# Tuning a helical minibinder against a DUF6194 protein

The starting design is a 71-residue minibinder that lays two helices against a DUF6194 domain-containing protein from Actinomycetes. Nothing here is measured: every structure and every effect on binding is a computed prediction.

Target sequence: MTLDDIVNLVGSFEGTVALRPQEGDGTPELAWGDVFFYYSPDGTIPTTVQPFATIVTKNYPGDELSQLDRPDAFRVNVVAGKQEFEQLLGVPAREAANAVQADTDDTLAAHPQYGPAGWMSVVNPSSHTESQVGQLLGSAYAVAKGRYERRQL

Starting binder: QRRRIRRQFFRFLLALFGMQLQFIKDLYEEFLEDDDSEESLEELERILRRFSENFERVFRALIEEFERRQQ

In silico complex, binder last:
């Protein structure tokens, strides 16, 4: 599963927008190559809600445990509900260990920094995790869409 | 051109702040909706402290980049 495979999958979900920072667009260099996925049916990048999923392609200050500064490495990050997080990882999000399998490829783990908020991560997803990543992206999308629709009321 | 690039950088910073604020709002609603016990508040405090420390590191790196672009 490539980075572009994920972008194409999420792009097939109605009402999604992908922010893809790149050189020349004014965004910070730290963010170039990353992807931020939002439910935003008017096509704009919102400033008041979080993305429901992201892809990062390098280490960030304070977020280096996945060792993403290697060639072609990326980490897909997806928010999950409390029950889904605990069912898949065997611990409540509040108790997520930040170092467990943080740099292991194709392995579902708690997000090294935001695991307590229900975020999960996979470094370089492939045959073991690509189906689960797809399911998590669909679930996160559905929650984001539901939150958006409730705000319109 | 330089003004347009600075404006896009600033808009991205605002999006990051908005993301962090929404993060905190969601945590508060999820954590304290059912329980405001001392144990739940202590747990929420630990998580928020960790997020604040991480956000500070990222934000500092971005501000340093923004300042370099002004020169």
């Amino acid at each position: 599963m490539t980075l572009d495979d994920i972008v194409n999958l999420v792009g097939s979900f109605e009402g999604t927008v992908a922010l893809r920072p790149q050189e020349g667009d004014g965004t910070p260099e730290l963010a170039w190559g990353d992807v931020f996925f939002y439910y935003s049916p008017d096509g704009t990048i919102p400033t008041t809600v979080q993305p429901f999923a992201t892809i990062v392609t390098k280490n960030y200050p304070g977020d280096e445990l996945s060792q993403l500064d290697r060639p072609d490495a990326f980490r897909v990050n997806v928010v999950a509900g409390k029950q889904e997080f605990e069912q898949l990882l065997g611990v409540p999000a509040r108790e997520a260990a930040n170092a467990v399998q943080a740099d292991t490829d194709d392995t579902l783990a708690a997000h090294p920094q935001y695991g307590p908020a229900g975020w999960m991560s996979v470094v370089n997803p492939s045959s073991h995790t690509e189906s689960q990543v797809g399911q998590l992206l669909g679930s996160a999308y559905a929650v984001a869409k539901g939150r958006y629709e409730r705000r319109q009321l | 051109q330089r003004r347009r690039i600075r404006r896009q950088f600033f808009r991205f910073l605002l999006a990051l702040f908005g993301m962090q604020l929404q993060f905190i709002k969601d945590l508060y609603e999820e954590f304290l909706e059912d329980d405001d016990s001392e144990e739940s508040l202590e747990e929420l405090e630990r998580i928020l402290r960790r997020f604040s420390e991480n956000f500070e590191r990222v934000f500092r790196a971005l501000i340093e980049e923004f300042e370099r672009r002004q020169q």

On the binder's first helix, F9 and F12 meet the target around P28, while M19 and F23 lie by target Q50. On the second, F51 rests on target Y114, and L62, E65 and R69 return to the target's G26–L30 stretch. Each step mutates the parent sequence, meaning the best binder so far, and is judged against it.

## 1. Position 20

What is the call on Q20F: keep, cut or indifferent? Keep; predicted binding improves.

In the first helix, Q20 only grazes target Y114, and F20 has no steady contact at all. Binder A15, M19 and L27 gain packing on target T47, F36 and P116, respectively, so the benefit may be indirect. Q20F joins the parent sequence.

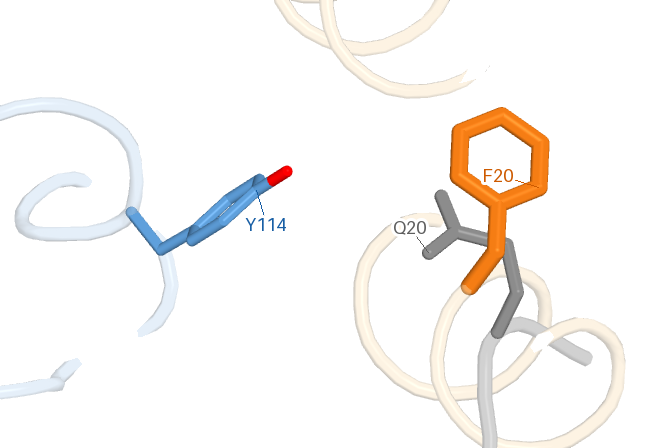
Q20F near target Y114, with the old side chain in gray, the new one in orange and target residues in blue. The close-ups each come from a single predicted structure, whose polar contacts are dashed; the discussion ignores those that don't recur across predictions.

## 2. Positions 26 and 65

Are D26L and E65D worth making together? Probably not; binding is predicted to fall sharply.

Binder D26 skims target Q50 and A117. E65 packs on target P28 and E29 and hydrogen-bonds to the E29 backbone, despite their like charges. A shorter aspartate might miss that bond, but the variant has no reliable pose, so neither mutation can be singled out. Both are dropped.

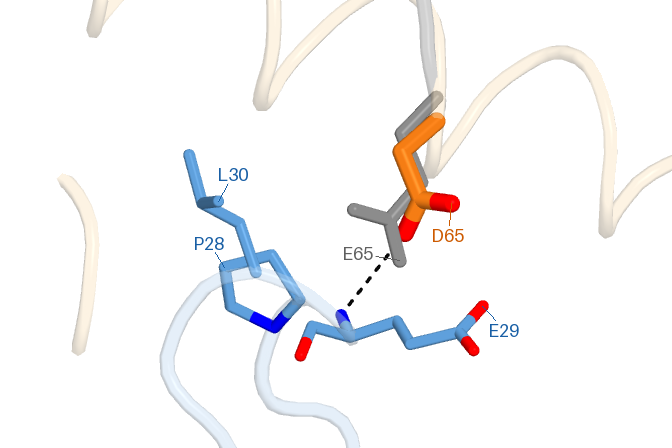
E65D beside target P28, E29 and L30.

## 3. Positions 19 and 51

Is binding impaired by M19E with F51S? Yes, the prediction is that it suffers.

M19 lies against target F36, Q50 and P51; glutamate retains only P51. F51 covers target Y114, P116 and A117, whereas serine just brushes Q113. Both mutations put polar groups on largely nonpolar surfaces, and either could explain the loss. Neither stays.

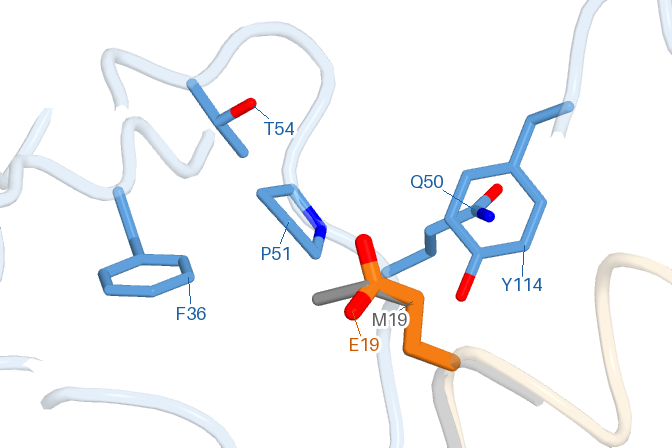
M19E among target F36, Q50, P51, T54 and Y114.

## 4. Position 22

Does Q22S make this a better binder? No, it is predicted to be little different.

Q22 packs on target Q50. Serine keeps that contact, adds V49 and hydrogen-bonds to the Q50 backbone. Gains and losses elsewhere may cancel, and the new bond brings no net advantage. Q22 remains.

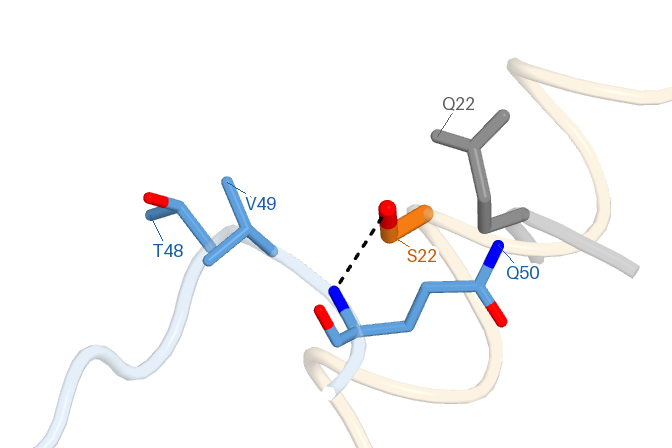
Q22S next to target T48, V49 and Q50.

## 5. Position 5

True or false: the I5K variant and the parent sequence bind about equally? False; the variant is predicted to bind better.

Near the binder's N-terminus, I5 touches target G26, and lysine reaches G24 as well. A long, flexible side chain with a charged tip may suit this loop better than a branched hydrophobe, though no salt bridge appears. I5K is carried forward.

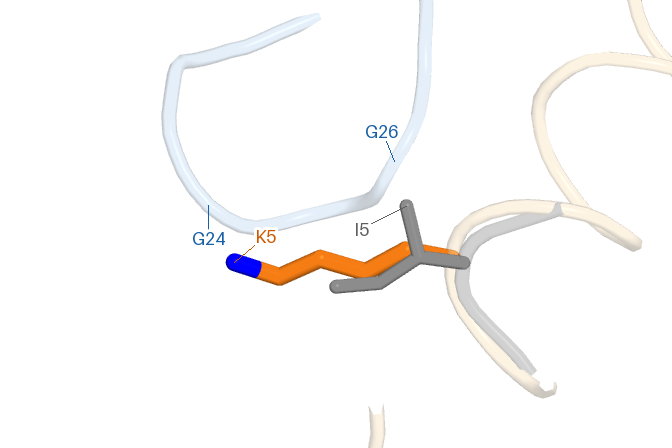
I5K by target G24 and G26.

## 6. Position 9

Would F9H hurt the binder's grip? Yes, predicted binding weakens greatly.

Both residues pack on target P28 and make a backbone-to-backbone hydrogen bond with G26. Histidine is smaller and more polar, so it plausibly makes a poorer cover for proline. Binder R69 also loses its bond to the target's G26 backbone. F9 stays.

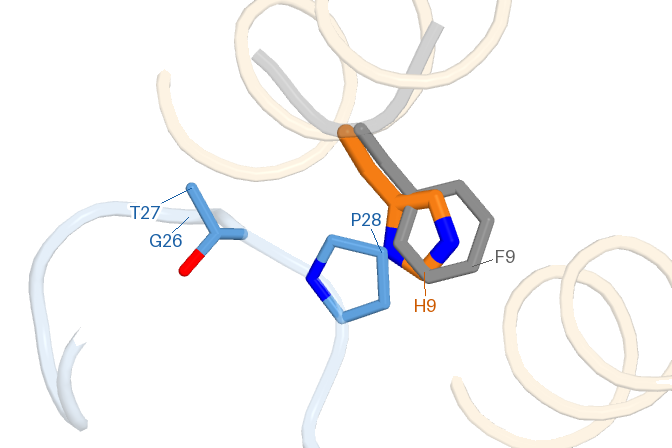
F9H against target G26, T27 and P28.

## 7. Position 23

Keep, cut or indifferent on F23A? Indifferent; predicted binding is about flat.

F23 packs on target Q50, Y114 and W119, while alanine hardly reaches the surface. Binder K5 also slips off target G24. The contacts do not explain why losing a whole ring costs so little. The parent sequence keeps F23.

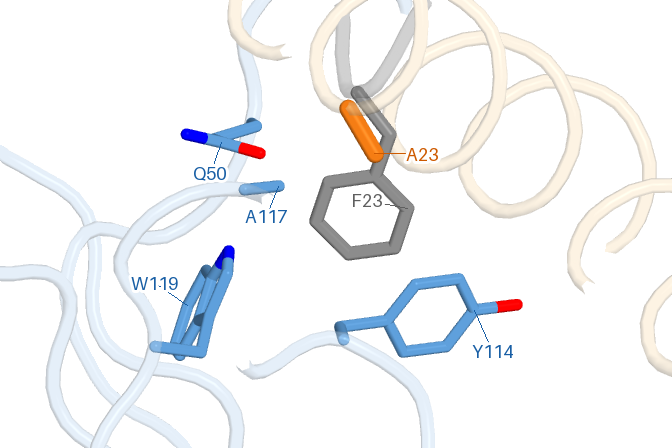
F23A near target Q50, Y114, A117 and W119.

## 8. Position 58

Is V58I worth it? Not for binding; little change is expected.

On the second helix, V58 touches target Y60, and isoleucine extends to P61. Binder N54 also picks up target G62. Valine seems to supply enough nonpolar surface already, and it is retained.

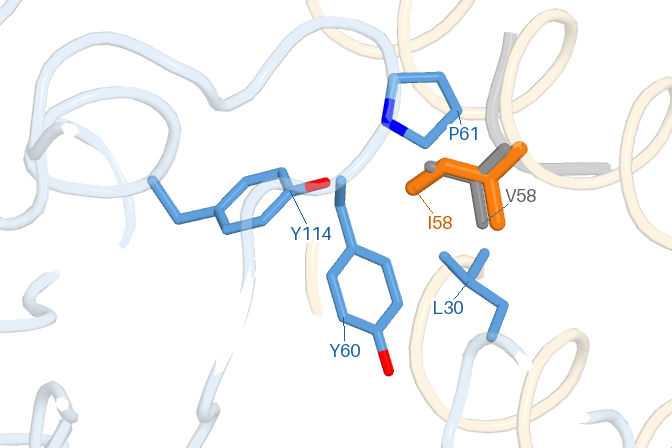
V58I among target L30, Y60, P61 and Y114.

## 9. Positions 15 and 54

Do A15I and N54Y together impair binding? Not at all; it is enhanced in the prediction.

A15 only skims target Y38, P46 and T47, while isoleucine settles on T47. N54 touches target Q113, and tyrosine spans G62, D63 and Q113. A broad ring with a polar tip plausibly suits these polar loops, but the credit cannot be divided. Both mutations are adopted.

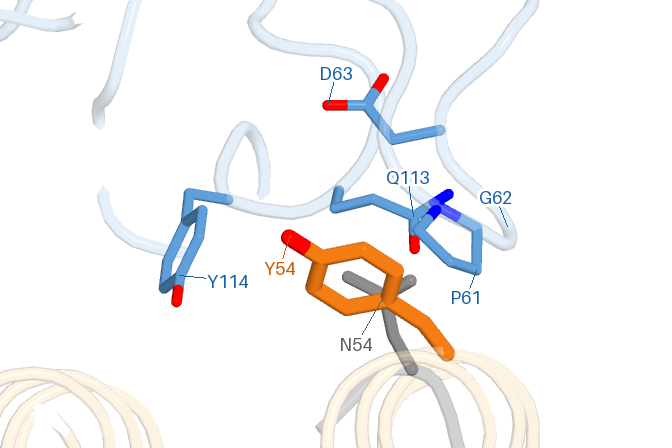
N54Y beside target P61, G62, D63, Q113 and Y114.

## 10. Positions 9 and 51

Does F9H with F51M make a better binder? No, a far worse one by prediction.

H9 again keeps its contacts with target G26 and P28, and binder R69 again loses its bond to G26. M51 gives up the packing of F51 on target Y114. Since F9H alone causes a large drop in step 6, it could account for this one, leaving the effect of F51M unknown. Both are discarded.

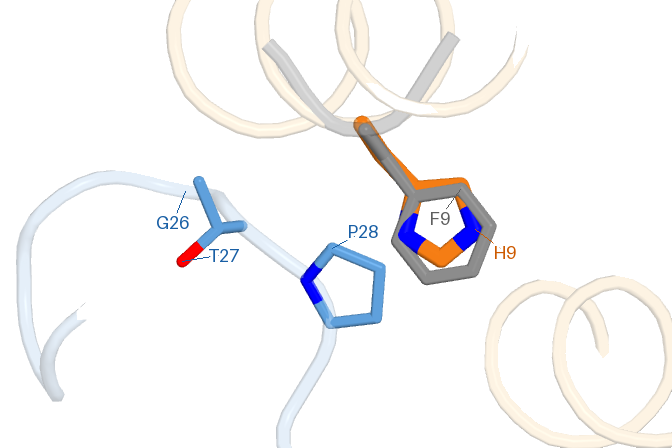
F9H at the target loop of G26, T27 and P28.

## 11. Positions 18 and 57

True or false: G18V with R57K binds about as well as the parent sequence? False; the variant's predicted binding is better.

G18 scarcely meets target T47, whereas valine packs on V49. R57K preserves both the positive charge and the contact with target P61. Binder I47 gains target R94, though I15 leaves T47. Filling the space beside a helical glycine is a plausible cause, but it is not tested alone. Both enter the parent sequence.

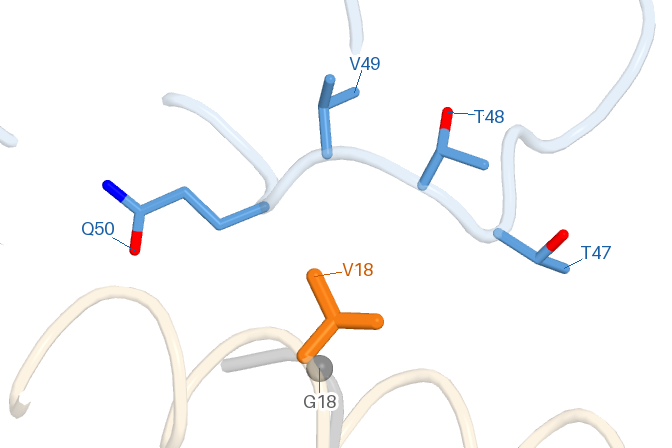
G18V along target T47, T48, V49 and Q50.

## 12. Position 30

Would E30D weaken the grip? No, binding is expected to hold steady.

Binder E30 forms salt bridges with target K82 and R94. The shorter aspartate keeps only the K82 bridge, which suggests that reaching R94 is optional. E30 stays.

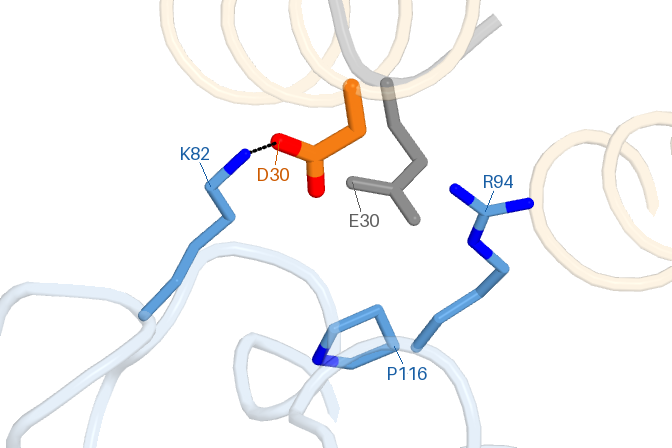
E30D near target K82, R94 and P116.

## 13. Positions 12 and 57

What is the call on F12W with K57F? Cut; predicted binding is much worse.

F12 nestles against target P28, A31 and F36, and tryptophan adds T27. F57 keeps the lysine's contact with target P61 and adds G62, while binder V58 loses target Y60. Tryptophan may crowd its site, or F57 may disturb the second helix; the pairing leaves this open. Neither is kept.

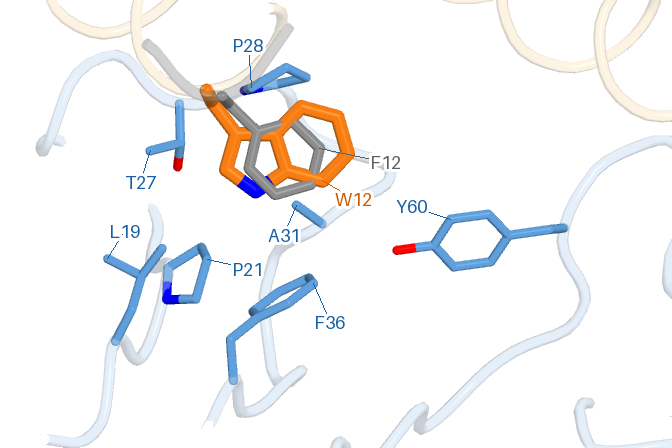
F12W among target L19, P21, T27, P28, A31, F36 and Y60.

## 14. Position 50

Is R50T worth trying? Not for binding, which is predicted to stay much the same.

Binder R50 hydrogen-bonds to the backbone of target P112. Threonine loses that bond and only brushes Q113. The bond seems to be worth little, perhaps because water can replace it. R50 remains.

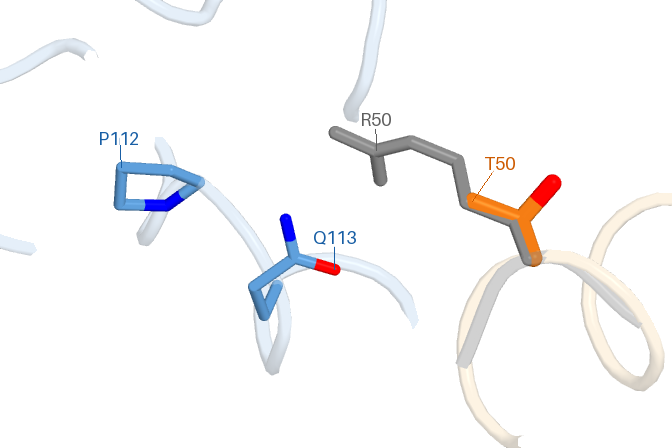
R50T by target P112 and Q113.

## 15. Position 14

Is binding impaired by L14Q? No, the prediction has it preserved.

L14 packs on target T47. Glutamine does too, and adds a hydrogen bond to its backbone. The site appears to accept polar and nonpolar side chains alike. With no clear gain, L14 stays.

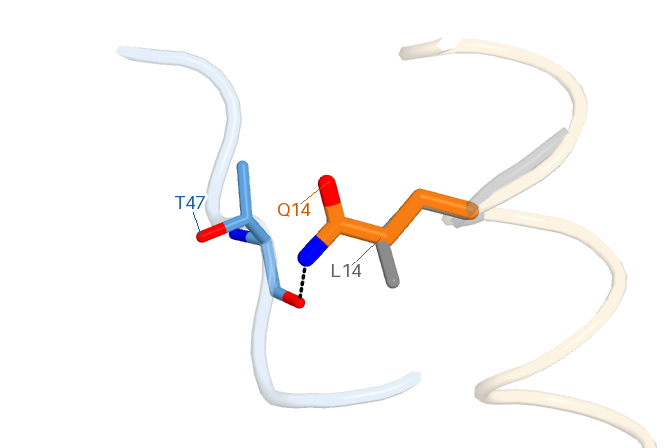
L14Q against target T47.

## 16. Positions 14 and 47

Do L14K and I47V improve the binder? No, predicted binding is about the same.

Lysine keeps the leucine's packing on target T47 and adds a hydrogen bond to it. Trimming binder I47 to valine retains target P116 but loses R94. Both positions look tolerant, although opposing effects could cancel. The parent sequence is unchanged.

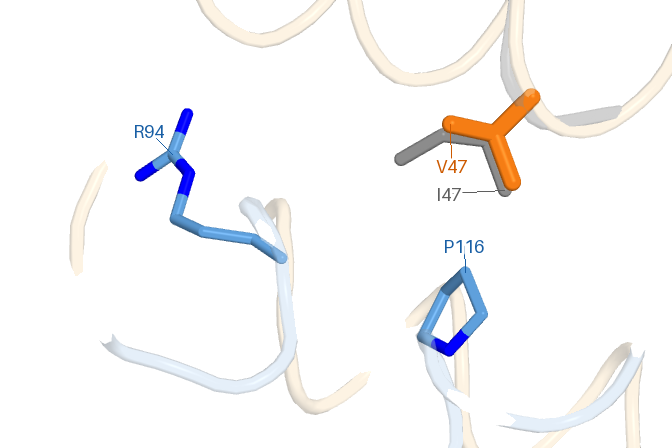
I47V beside target R94 and P116.

## 17. Positions 14 and 69

True or false: L14Y with R69A binds about as well as the parent sequence? False; it is predicted to bind worse.

Y14 packs on target T47 much as leucine does. Alanine, however, removes the hydrogen bonds from R69 to the backbone of target G26 and T27. The earlier tolerance at position 14 makes R69A the likelier cause, though tyrosine is not cleared. Both are dropped.

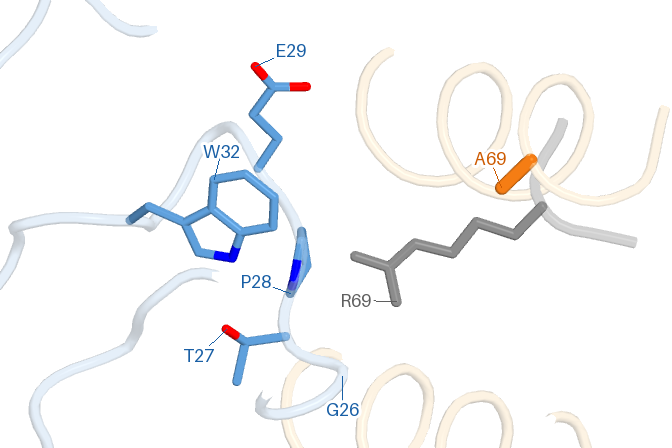
R69A near target G26, T27, P28, E29 and W32.

## 18. Positions 29 and 51

Would E29Y with F51H hurt the grip? No, modelled binding holds roughly level.

Binder position 29 has no steady target contact with either side chain. H51 keeps the phenylalanine's packing on target Q113 and Y114 and adds a hydrogen bond to the Q113 backbone. A polar ring apparently serves here, unlike at position 9. Neither mutation is adopted.

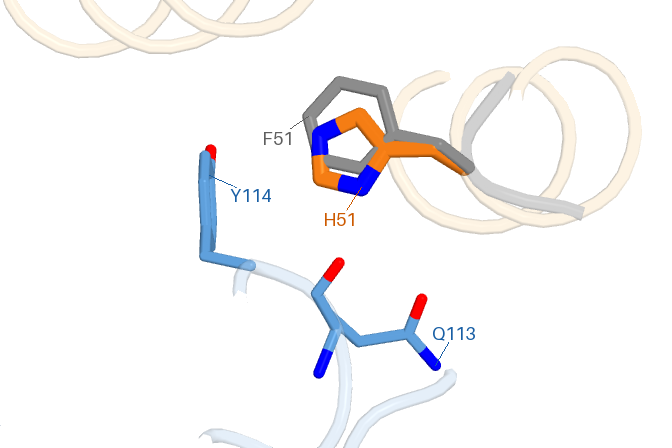
F51H against target Q113 and Y114.

## What this target wants

The best design is the one from step 11, carrying I5K, A15I, G18V, Q20F, N54Y and R57K. Its modelled interface is confident, and it is predicted to bind far better than the starting design.

Final binder: QRRRKRRQFFRFLLILFVMFLQFIKDLYEEFLEDDDSEESLEELERILRRFSEYFEKVFRALIEEFERRQQ

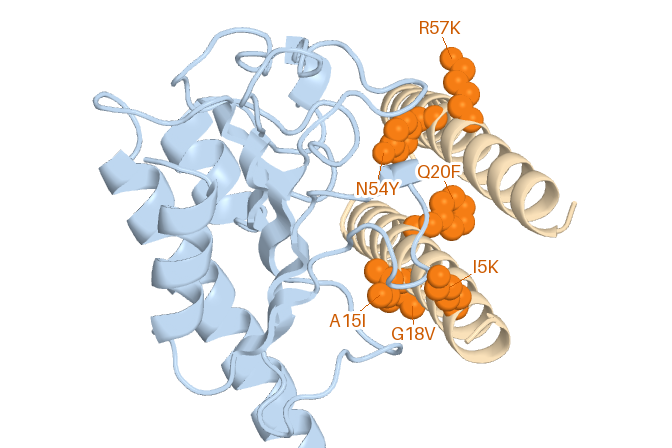
The final complex, with the target in pale blue, the binder in pale orange and side chains that differ from the start as orange spheres.

The predictions most clearly favor phenylalanine at binder position 9, over target P28. On less direct evidence, from paired mutations, they favor keeping the binder's other contacts with this region: F12 against target A31 and F36, and E65 and R69 bonded to the target backbone. They also lean toward a nonpolar M19 by target P51 and a ring at binder position 51 against Y114.

The predicted gains come with K5 by target G26, with F20 acting apparently indirectly, and with two pairs, I15 with Y54 and V18 with K57. In the final model, Y54 bridges target loops and V18 covers target V49. Binder positions 14, 22, 23, 30, 50 and 58 each accept a single substitution with little predicted effect.

Above all, the predictions argue against F9H and the pairs D26L with E65D and F12W with K57F. They also disfavor M19E with F51S and L14Y with R69A. An added contact or hydrogen bond is not by itself a sign of better predicted binding.